Designing an antibody Fv against an OmpA-like domain

A glutamate near the end of a helix is the most distinctive residue of this site: the starting antibody meets it with a hydrogen bond from one chain and a salt bridge from the other. The target is an OmpA-like domain-containing protein from an Ignavibacteriota bacterium. Every structure and outcome here comes from computational prediction, and none is measured in an assay.

Target sequence: MYVVGHTDMTGGFEYNVGLSLKRAHAVVKALVNEYDIVAERLAGKGAGPLCPVGSNKNENGRKLNRRVELVEM

Starting design: VH: QVQLQQPGTELVNPGASLKMSCKTSGYTFTDYFIHWVKQTPGQGLEWIGAIDPDEGFISYSQKFKGKATLTTDTSSSTAYMQLSSLTSEDSAVYYCARFYSKDGDYWGQGTSVTVSS VL: QIVLTQSPSSLAVSVGEKVTLSCKSSQSPPVIFRGLHRRAWYQQKSGRSPKLLLHWTSNRASGVPDRFTGSGSGTDFTLTISSVKAEDLAVYYCQQRDLLDLTFGGGTKLEIK

Folding the sequences together gives this model.
């Protein structure tokens, strides 16, 4: 299972890749420590702004893009 | 034993800022997020945000962005929350918590904040 | 933003009665692992901090009596107390977690007649 962090397109690309990875690691930590999920089944990844699900031209779309997704391997 | 200790009461003036503490003991401080929760008297619980003391990651509720600032001091195993530009709407009980693990939730006793008018 | 609506807002029951508290979410939480939903129930007695009763919709926290059970799917989930005791006088809150972000319901006040 991948835990994939995402950002909107505000800010620099490399910064957003780093931010999305930190967000993914935070979610993995919470799942392992707060919810007792087996850590070896999780891998954190950062996709930065590359996979939008809403328009980056308005705040509603940017809120949708600021997310974490679970992706089966 | 896991404990989260908070000051009992704070009386503050409107427009001021308040920084409150959550001193932890009985576990490795950097292993777990610290969460903050507001409870208005007679109202429900509202999540404010969480901080990872290890890597410094912070997630805020949208409502509290710009109102609350979360920090930690790992040398003292203490989490902090600062509330800015206080109004009567900020009068509430504020909890810190370490949420569920195999040994359960741990909550502070809450800090009762009163913003005098 | 996710909204949790609890019903009823309050109720009064006699000792030994069965009660069911309802929570409705405006959106289903993400399914995180093996179909589990990140939903919890908390009990708060007057003057005390909240206490976790159930997590992952139906899993009892350590030390919680088996008269407390949880269920639910989709946007609806419930807390059932099979035989209410006097010590169950409290406000009950539902919670839903969207990965790192959390939402609490408005609470249900349970009173003993």
């Amino acid at each position: 299972m991948y835990v994939v962090g995402h950002t909107d397109m505000t800010g620099g690309f490399e910064y957003n890749v780093g931010l999305s990875l930190k967000r993914a690691h935070a979610v993995v930590k919470a799942l392992v420590n707060e919810y007792d999920i087996v850590a070896e089944r999780l891998a954190g990844k950062g996709a930065g702004p590359l996979c939008p699900v809403g328009s980056n031209k308005n705040e509603n779309g940017r809120k949708l893009n600021r997310r974490v997704e679970l992706v089966e391997m | 034993q896991v404990q989260l200790q908070q000051p009992g009461t704070e009386l503050v003036n409107p427009g001021a800022s308040l920084k409150m503490s959550c001193k932890t003991s009985g576990y490795t401080f950097t292993d777990y997020f610290i969460h903050w929760v507001k409870q208005t008297p007679g109202q429900g619980l509202e999540w404010i945000g969480a901080i990872d003391p290890d890597e410094g990651f912070i997630s805020y509720s949208q409502k509290f962005k710009g109102k609350a600032t979360l920090t930690t001091d790992t040398s003292s195993s203490t989490a902090y929350m600062q509330l800015s530009s206080l109004t009567s709407e900020d009068s509430a009980v504020y909890y810190c918590a370490r949420f569920y693990s195999k040994d359960g939730d741990y909550w502070g006793q809450g800090t009762s904040v009163t913003v005098s008018s | 933003q996710i909204v949790l609506t609890q019903s009823p807002s309050s109720l009064a029951v006699s000792v030994g009665e069965k009660v069911t508290l309802s929570c409705k979410s405006s959106q289903s939480p993400p399914v995180i692992f093996r179909g589990l939903h990140r939903r919890a129930w908390y009990q708060q007695k007057s003057g005390r901090s909240p206490k976790l009763l159930l997590h992952w919709t139906s899993n009892r926290a350590s030390g919680v009596p088996d008269r407390f059970t949880g269920s639910g799917s989709g946007t609806d989930f419930t807390l059932t107390i099979s035989s209410v005791k006097a010590e169950d006088l409290a406000v009950y809150y539902c919670q839903q977690r969207d990965l790192l972000d959390l939402t609490f319901g408005g609470g249900t006040k349970l009173e003993i007649k």

Numbering is sequential along each chain and follows no antibody scheme. Each trial modifies the baseline, the best design so far, and only favored substitutions carry forward.

Trial 1. The substitution is Y to L at heavy-chain position 100 in CDR-H3, where tyrosine grazes target N33 and E34. Predicted affinity is essentially unchanged, so the baseline stands. Leucine packs against N33, but light-chain I32 and L99 lose some hydrophobic contacts, perhaps offsetting the gain.

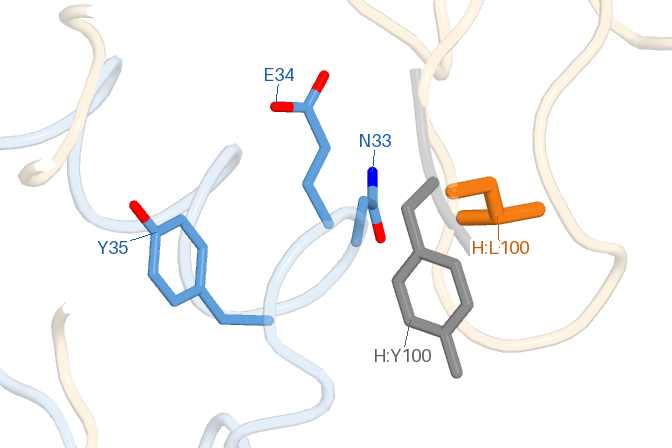
Y to L at heavy-chain position 100 beside target N33, E34 and Y35, with the old side chain gray, the new one orange and target residues blue. Only one of the repeated predictions is pictured each time, with dashes for its possible hydrogen bonds; the discussion ignores those that don't recur across predictions.

Trial 2. Two substitutions alter CDR-H1: D to T at heavy-chain position 31 and Y to F at position 32. D31 hydrogen-bonds through its backbone to target N33, and Y32 rests against the same residue. The calculation favors the pair, which enters the baseline. Both contacts persist, while heavy-chain F99 gains packing with target E34 and light-chain L100 with target A30. Shedding a charge and a hydroxyl may ease burial of the loop, though neither substitution can be credited alone.

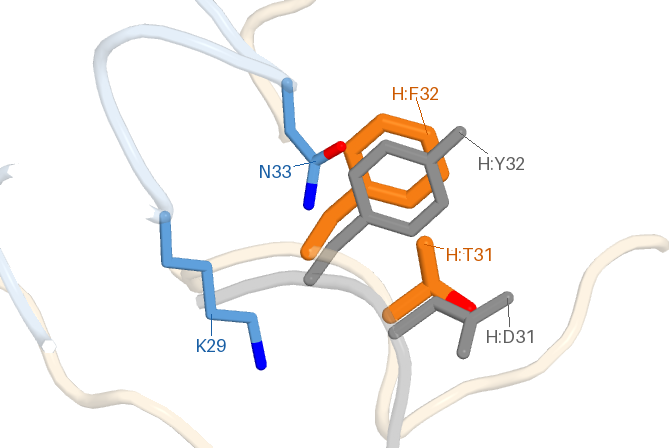
D to T at heavy-chain position 31 and Y to F at position 32, with target K29 and N33.

Trial 3. D to S at heavy-chain position 52 accompanies I to T at light-chain position 32. In CDR-H2, D52 forms a salt bridge with target K29; in CDR-L1, I32 lies against target L31, Y35 and I37. Predicted affinity falls. Serine hydrogen-bonds to K29, and threonine finds no lasting contact. The lost charge pair, the lost hydrophobic packing or both could be responsible.

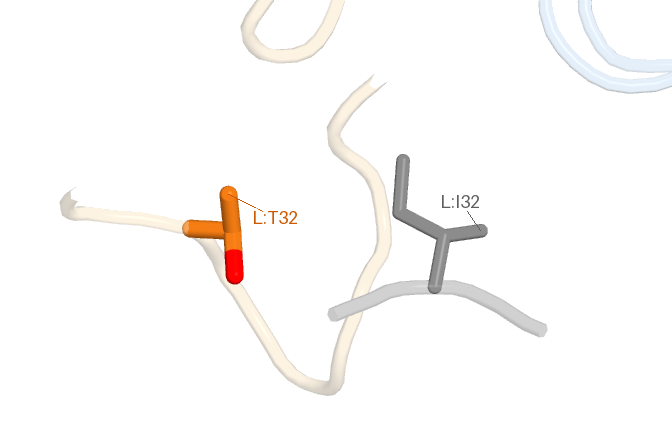
I to T at light-chain position 32, with the old binder superposed on the new pose.

Trial 4. S to T at heavy-chain position 101 adds a methyl group to a CDR-H3 residue that brushes target E34, Y35 and D36. The calculation strongly disfavors it. Threonine retains only a faint contact with E34, and light-chain L100 leaves target A30, although heavy-chain K102 gains a salt bridge to D36. A branched side chain may fit poorly here.

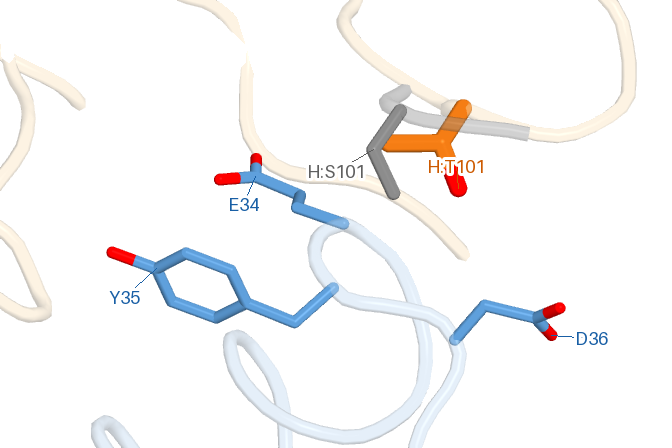
S to T at heavy-chain position 101, with target E34, Y35 and D36.

Trial 5. I to L at light-chain position 32 comes with R to P at light-chain position 97. I32 contacts target L31, Y35 and I37, while R97 in CDR-L3 packs against target E34 and Y35 and pairs with the glutamate's charge. Predicted affinity falls sharply. Leucine shifts to target V68, E69 and L70, and proline holds no stable contact. Losing the salt bridge is a plausible cause, but the two effects cannot be separated.

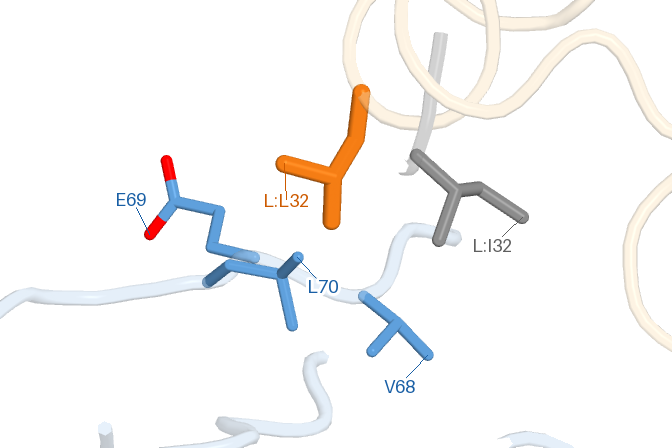
I to L at light-chain position 32 near target V68, E69 and L70, with the old binder superposed on the new pose.

Trial 6. F to W at heavy-chain position 57 enlarges a CDR-H2 ring that sits against target R23 and A26. This is disfavored by the calculation. Tryptophan also reaches target L19 and K22, but light-chain L99 loses target V68 and light-chain L100 loses target A30. The bulky indole may nudge the Fv out of position.

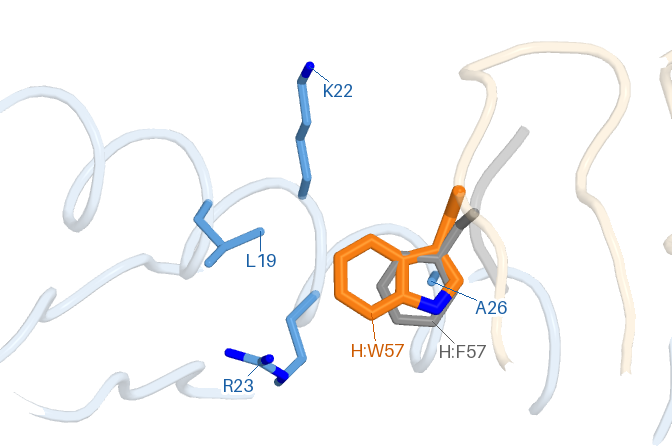
F to W at heavy-chain position 57, with target L19, K22, R23 and A26.

Trial 7. The substitution is D to I at light-chain position 98, a CDR-L3 residue in slight contact with target Y35. Predicted affinity falls. Isoleucine touches Y35 just as lightly. Elsewhere, heavy-chain E55 gains a hydrogen bond to target H25 and light-chain L100 loses target A30. Local contacts do not explain the result; aspartate may help shape the loop.

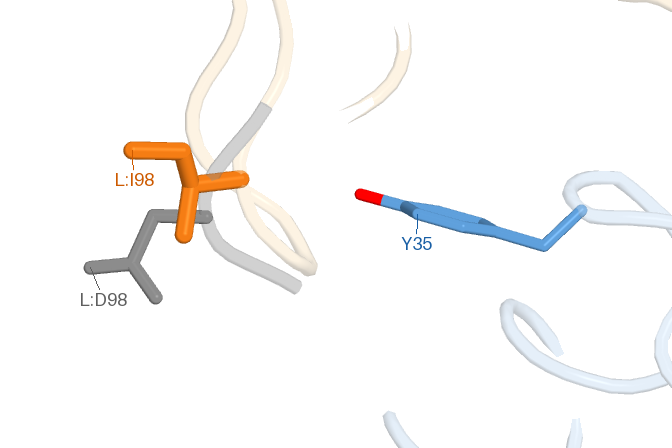
D to I at light-chain position 98, with target Y35.

Trial 8. D to P at heavy-chain position 54 in CDR-H2 is paired with D to M at light-chain position 98. These aspartates only skim target K29 and Y35, respectively. The pair is strongly disfavored by the calculation. No reliable pose emerges, so there are no new contacts to interpret. Either substitution might disturb its loop.

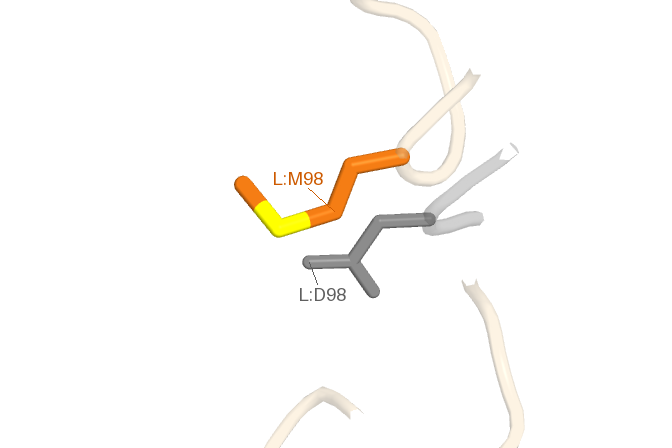
D to M at light-chain position 98.

Trial 9. D to P at light-chain position 98 again replaces the aspartate that grazes target Y35. Predicted affinity falls steeply. Proline makes no persistent contact, neighboring L99 loses its backbone hydrogen bond to Y35, and some packing on target E34 and A30 disappears. Proline's constrained backbone probably distorts CDR-L3.

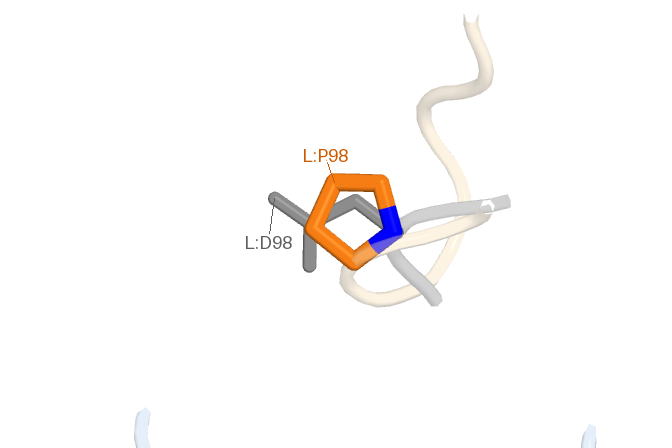
D to P at light-chain position 98.

Trial 10. F to L at heavy-chain position 99 replaces a CDR-H3 ring resting on target E34. The calculation disfavors the change. Leucine scarcely reaches E34, and light-chain L100 loses target A30. The flat ring likely covers the glutamate better than the smaller side chain can.

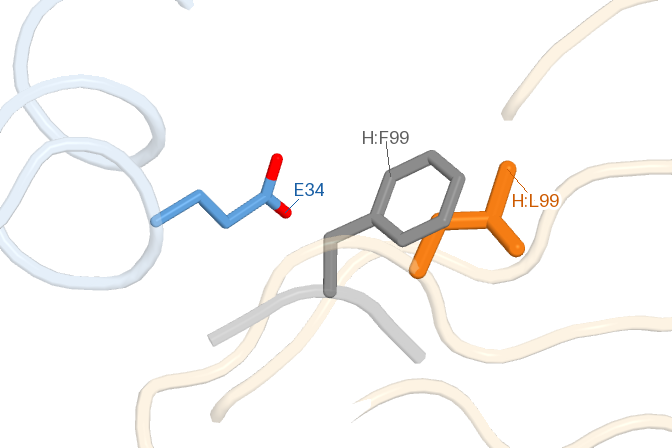
F to L at heavy-chain position 99, with target E34.

Trial 11. F to Y at heavy-chain position 57 adds a hydroxyl to the ring lying against target R23 and A26. Predicted affinity rises, and Y57 joins the baseline. Tyrosine keeps both contacts and adds target K22. It probably extends the ring's reach without tryptophan's bulk, and its polar tip may suit the basic neighbors.

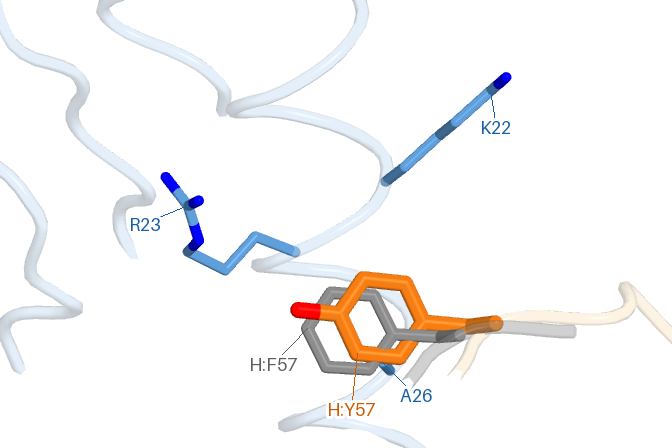
F to Y at heavy-chain position 57, with target K22, R23 and A26.

Trial 12. The substitution is L to F at light-chain position 100, where CDR-L3 meets target A30. It is strongly disfavored by the calculation. Phenylalanine spreads over target A26, V27 and A30, but light-chain I32 loses target L31 and Y35. The ring may wedge against the helix and displace CDR-L1.

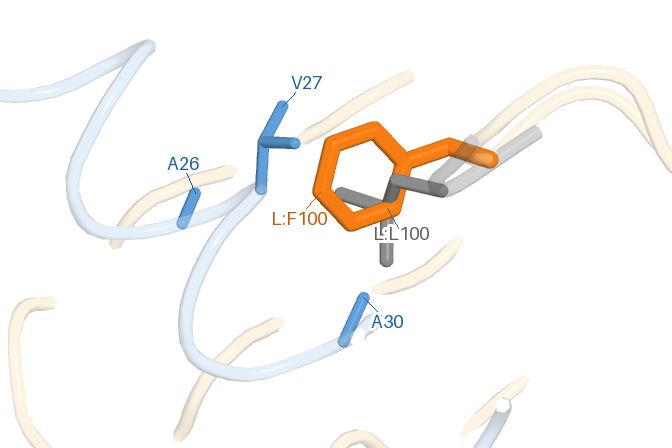
L to F at light-chain position 100, with target A26, V27 and A30.

Trial 13. F to P at light-chain position 33 accompanies L to R at light-chain position 99. F33 brushes target R41, whereas L99 packs against target V27, V68 and L70 and makes a backbone hydrogen bond to target Y35. Predicted affinity falls a long way, and the model cannot place the binder with confidence. A charge in that hydrophobic patch is a likely problem, though proline may also reshape CDR-L1.

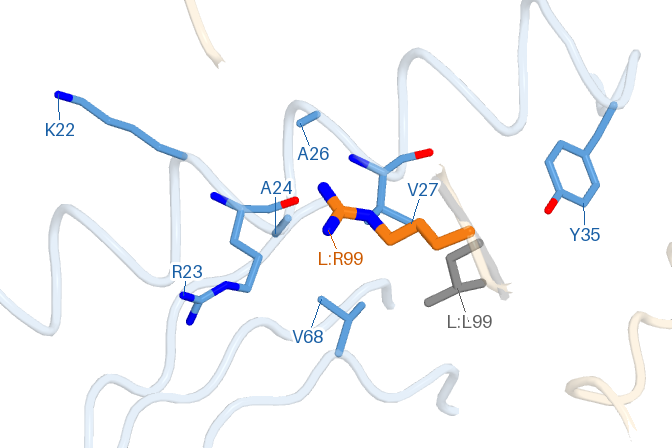
L to R at light-chain position 99, overlaid on the earlier design's pose, with target residues including V27, Y35 and V68.

Trial 14. F to P at heavy-chain position 33 is combined with F to W at heavy-chain position 99. F33 in CDR-H1 covers target A26, K29 and A30, while F99 only grazes target E34 in this baseline. The calculation strongly disfavors the pair and yields no dependable pose. Removing one ring from the helix face, crowding CDR-H3 with a larger one, or both may be the cause.

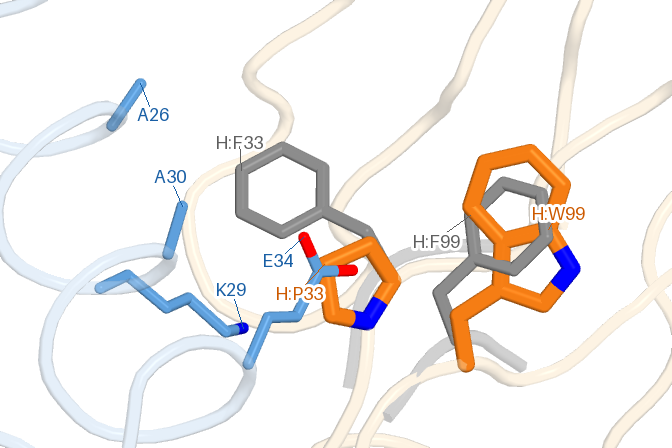
F to P at heavy-chain position 33 and F to W at position 99, overlaid on the earlier design's pose, with target A26, K29, A30 and E34.

Trial 15. Y to S at heavy-chain position 100 replaces a ring in light contact with target N33, E34 and D36. Predicted affinity rises, making this the baseline. Serine hydrogen-bonds to the backbone of N33, and heavy-chain S101 gains a backbone-to-backbone hydrogen bond with E34. Since leucine is neutral here on an earlier baseline, the benefit probably comes from a small polar residue, beyond simple removal of the ring.

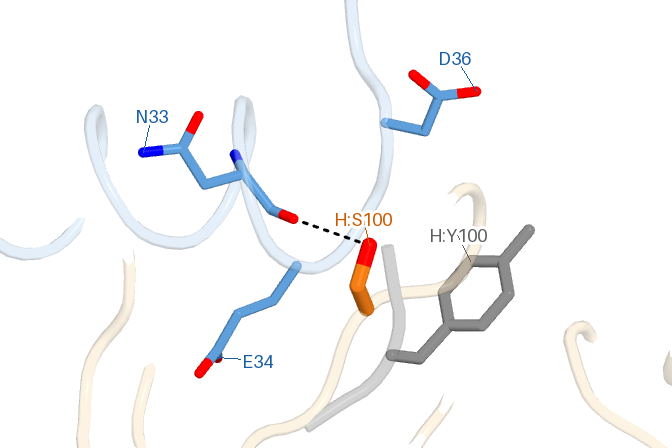
Y to S at heavy-chain position 100, with target N33, E34 and D36.

Trial 16. F to A at heavy-chain position 32 comes with L to I at light-chain position 99. F32 rests on target N33, and L99 spans target V27, V68 and L70. Predicted affinity falls sharply. Alanine hardly reaches N33, and heavy-chain S100 loses its hydrogen bond there. Isoleucine keeps V27 and the backbone bond to target Y35 but gives up V68 and L70. Reduced packing at either position could account for the drop.

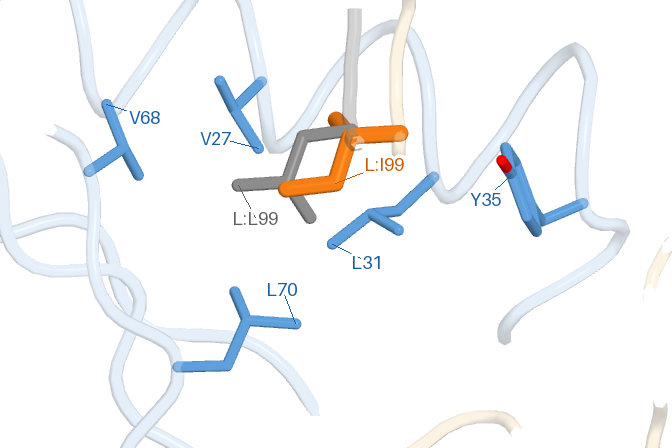
L to I at light-chain position 99, with target V27, L31, Y35, V68 and L70.

The best design is that of trial 15, carrying heavy-chain T31, F32, Y57 and S100 with an unchanged light chain. The calculation favors it far above the start and is confident of its interface.

Final design: VH: QVQLQQPGTELVNPGASLKMSCKTSGYTFTTFFIHWVKQTPGQGLEWIGAIDPDEGYISYSQKFKGKATLTTDTSSSTAYMQLSSLTSEDSAVYYCARFSSKDGDYWGQGTSVTVSS VL: QIVLTQSPSSLAVSVGEKVTLSCKSSQSPPVIFRGLHRRAWYQQKSGRSPKLLLHWTSNRASGVPDRFTGSGSGTDFTLTISSVKAEDLAVYYCQQRDLLDLTFGGGTKLEIK

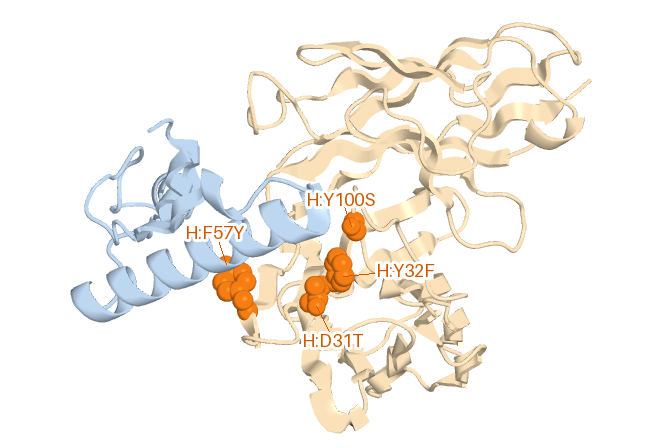
The whole final complex, with the target pale blue, the binder pale orange and side chains that differ from the start as orange spheres.

The predictions favor a binder that covers the target helix with medium-sized aromatic rings: heavy-chain Y57 on target K22, R23 and A26, heavy-chain F33 on target A26, K29 and A30, and heavy-chain F32 on target N33. At the helix end, they favor small polar serines at heavy-chain positions 100 and 101, which bond to the target backbone, and phenylalanine over leucine at position 99.

The favored designs also retain two charge pairs, heavy-chain D52 with target K29 and light-chain R97 with target E34. They keep aliphatic side chains on the hydrophobic patches, with light-chain I32 against target L31, Y35 and I37 and light-chain L99 against target V27, V68 and L70. These four binder positions, like heavy-chain 32 and 33, are tested only in paired substitutions, so their individual importance is inferred.

The predictions argue against tryptophan at heavy-chain position 57, threonine at heavy-chain position 101, phenylalanine at light-chain position 100, nonpolar replacements for light-chain D98, and proline at the loop positions tried. A larger side chain can touch more of this target and still lower predicted affinity when contacts elsewhere give way.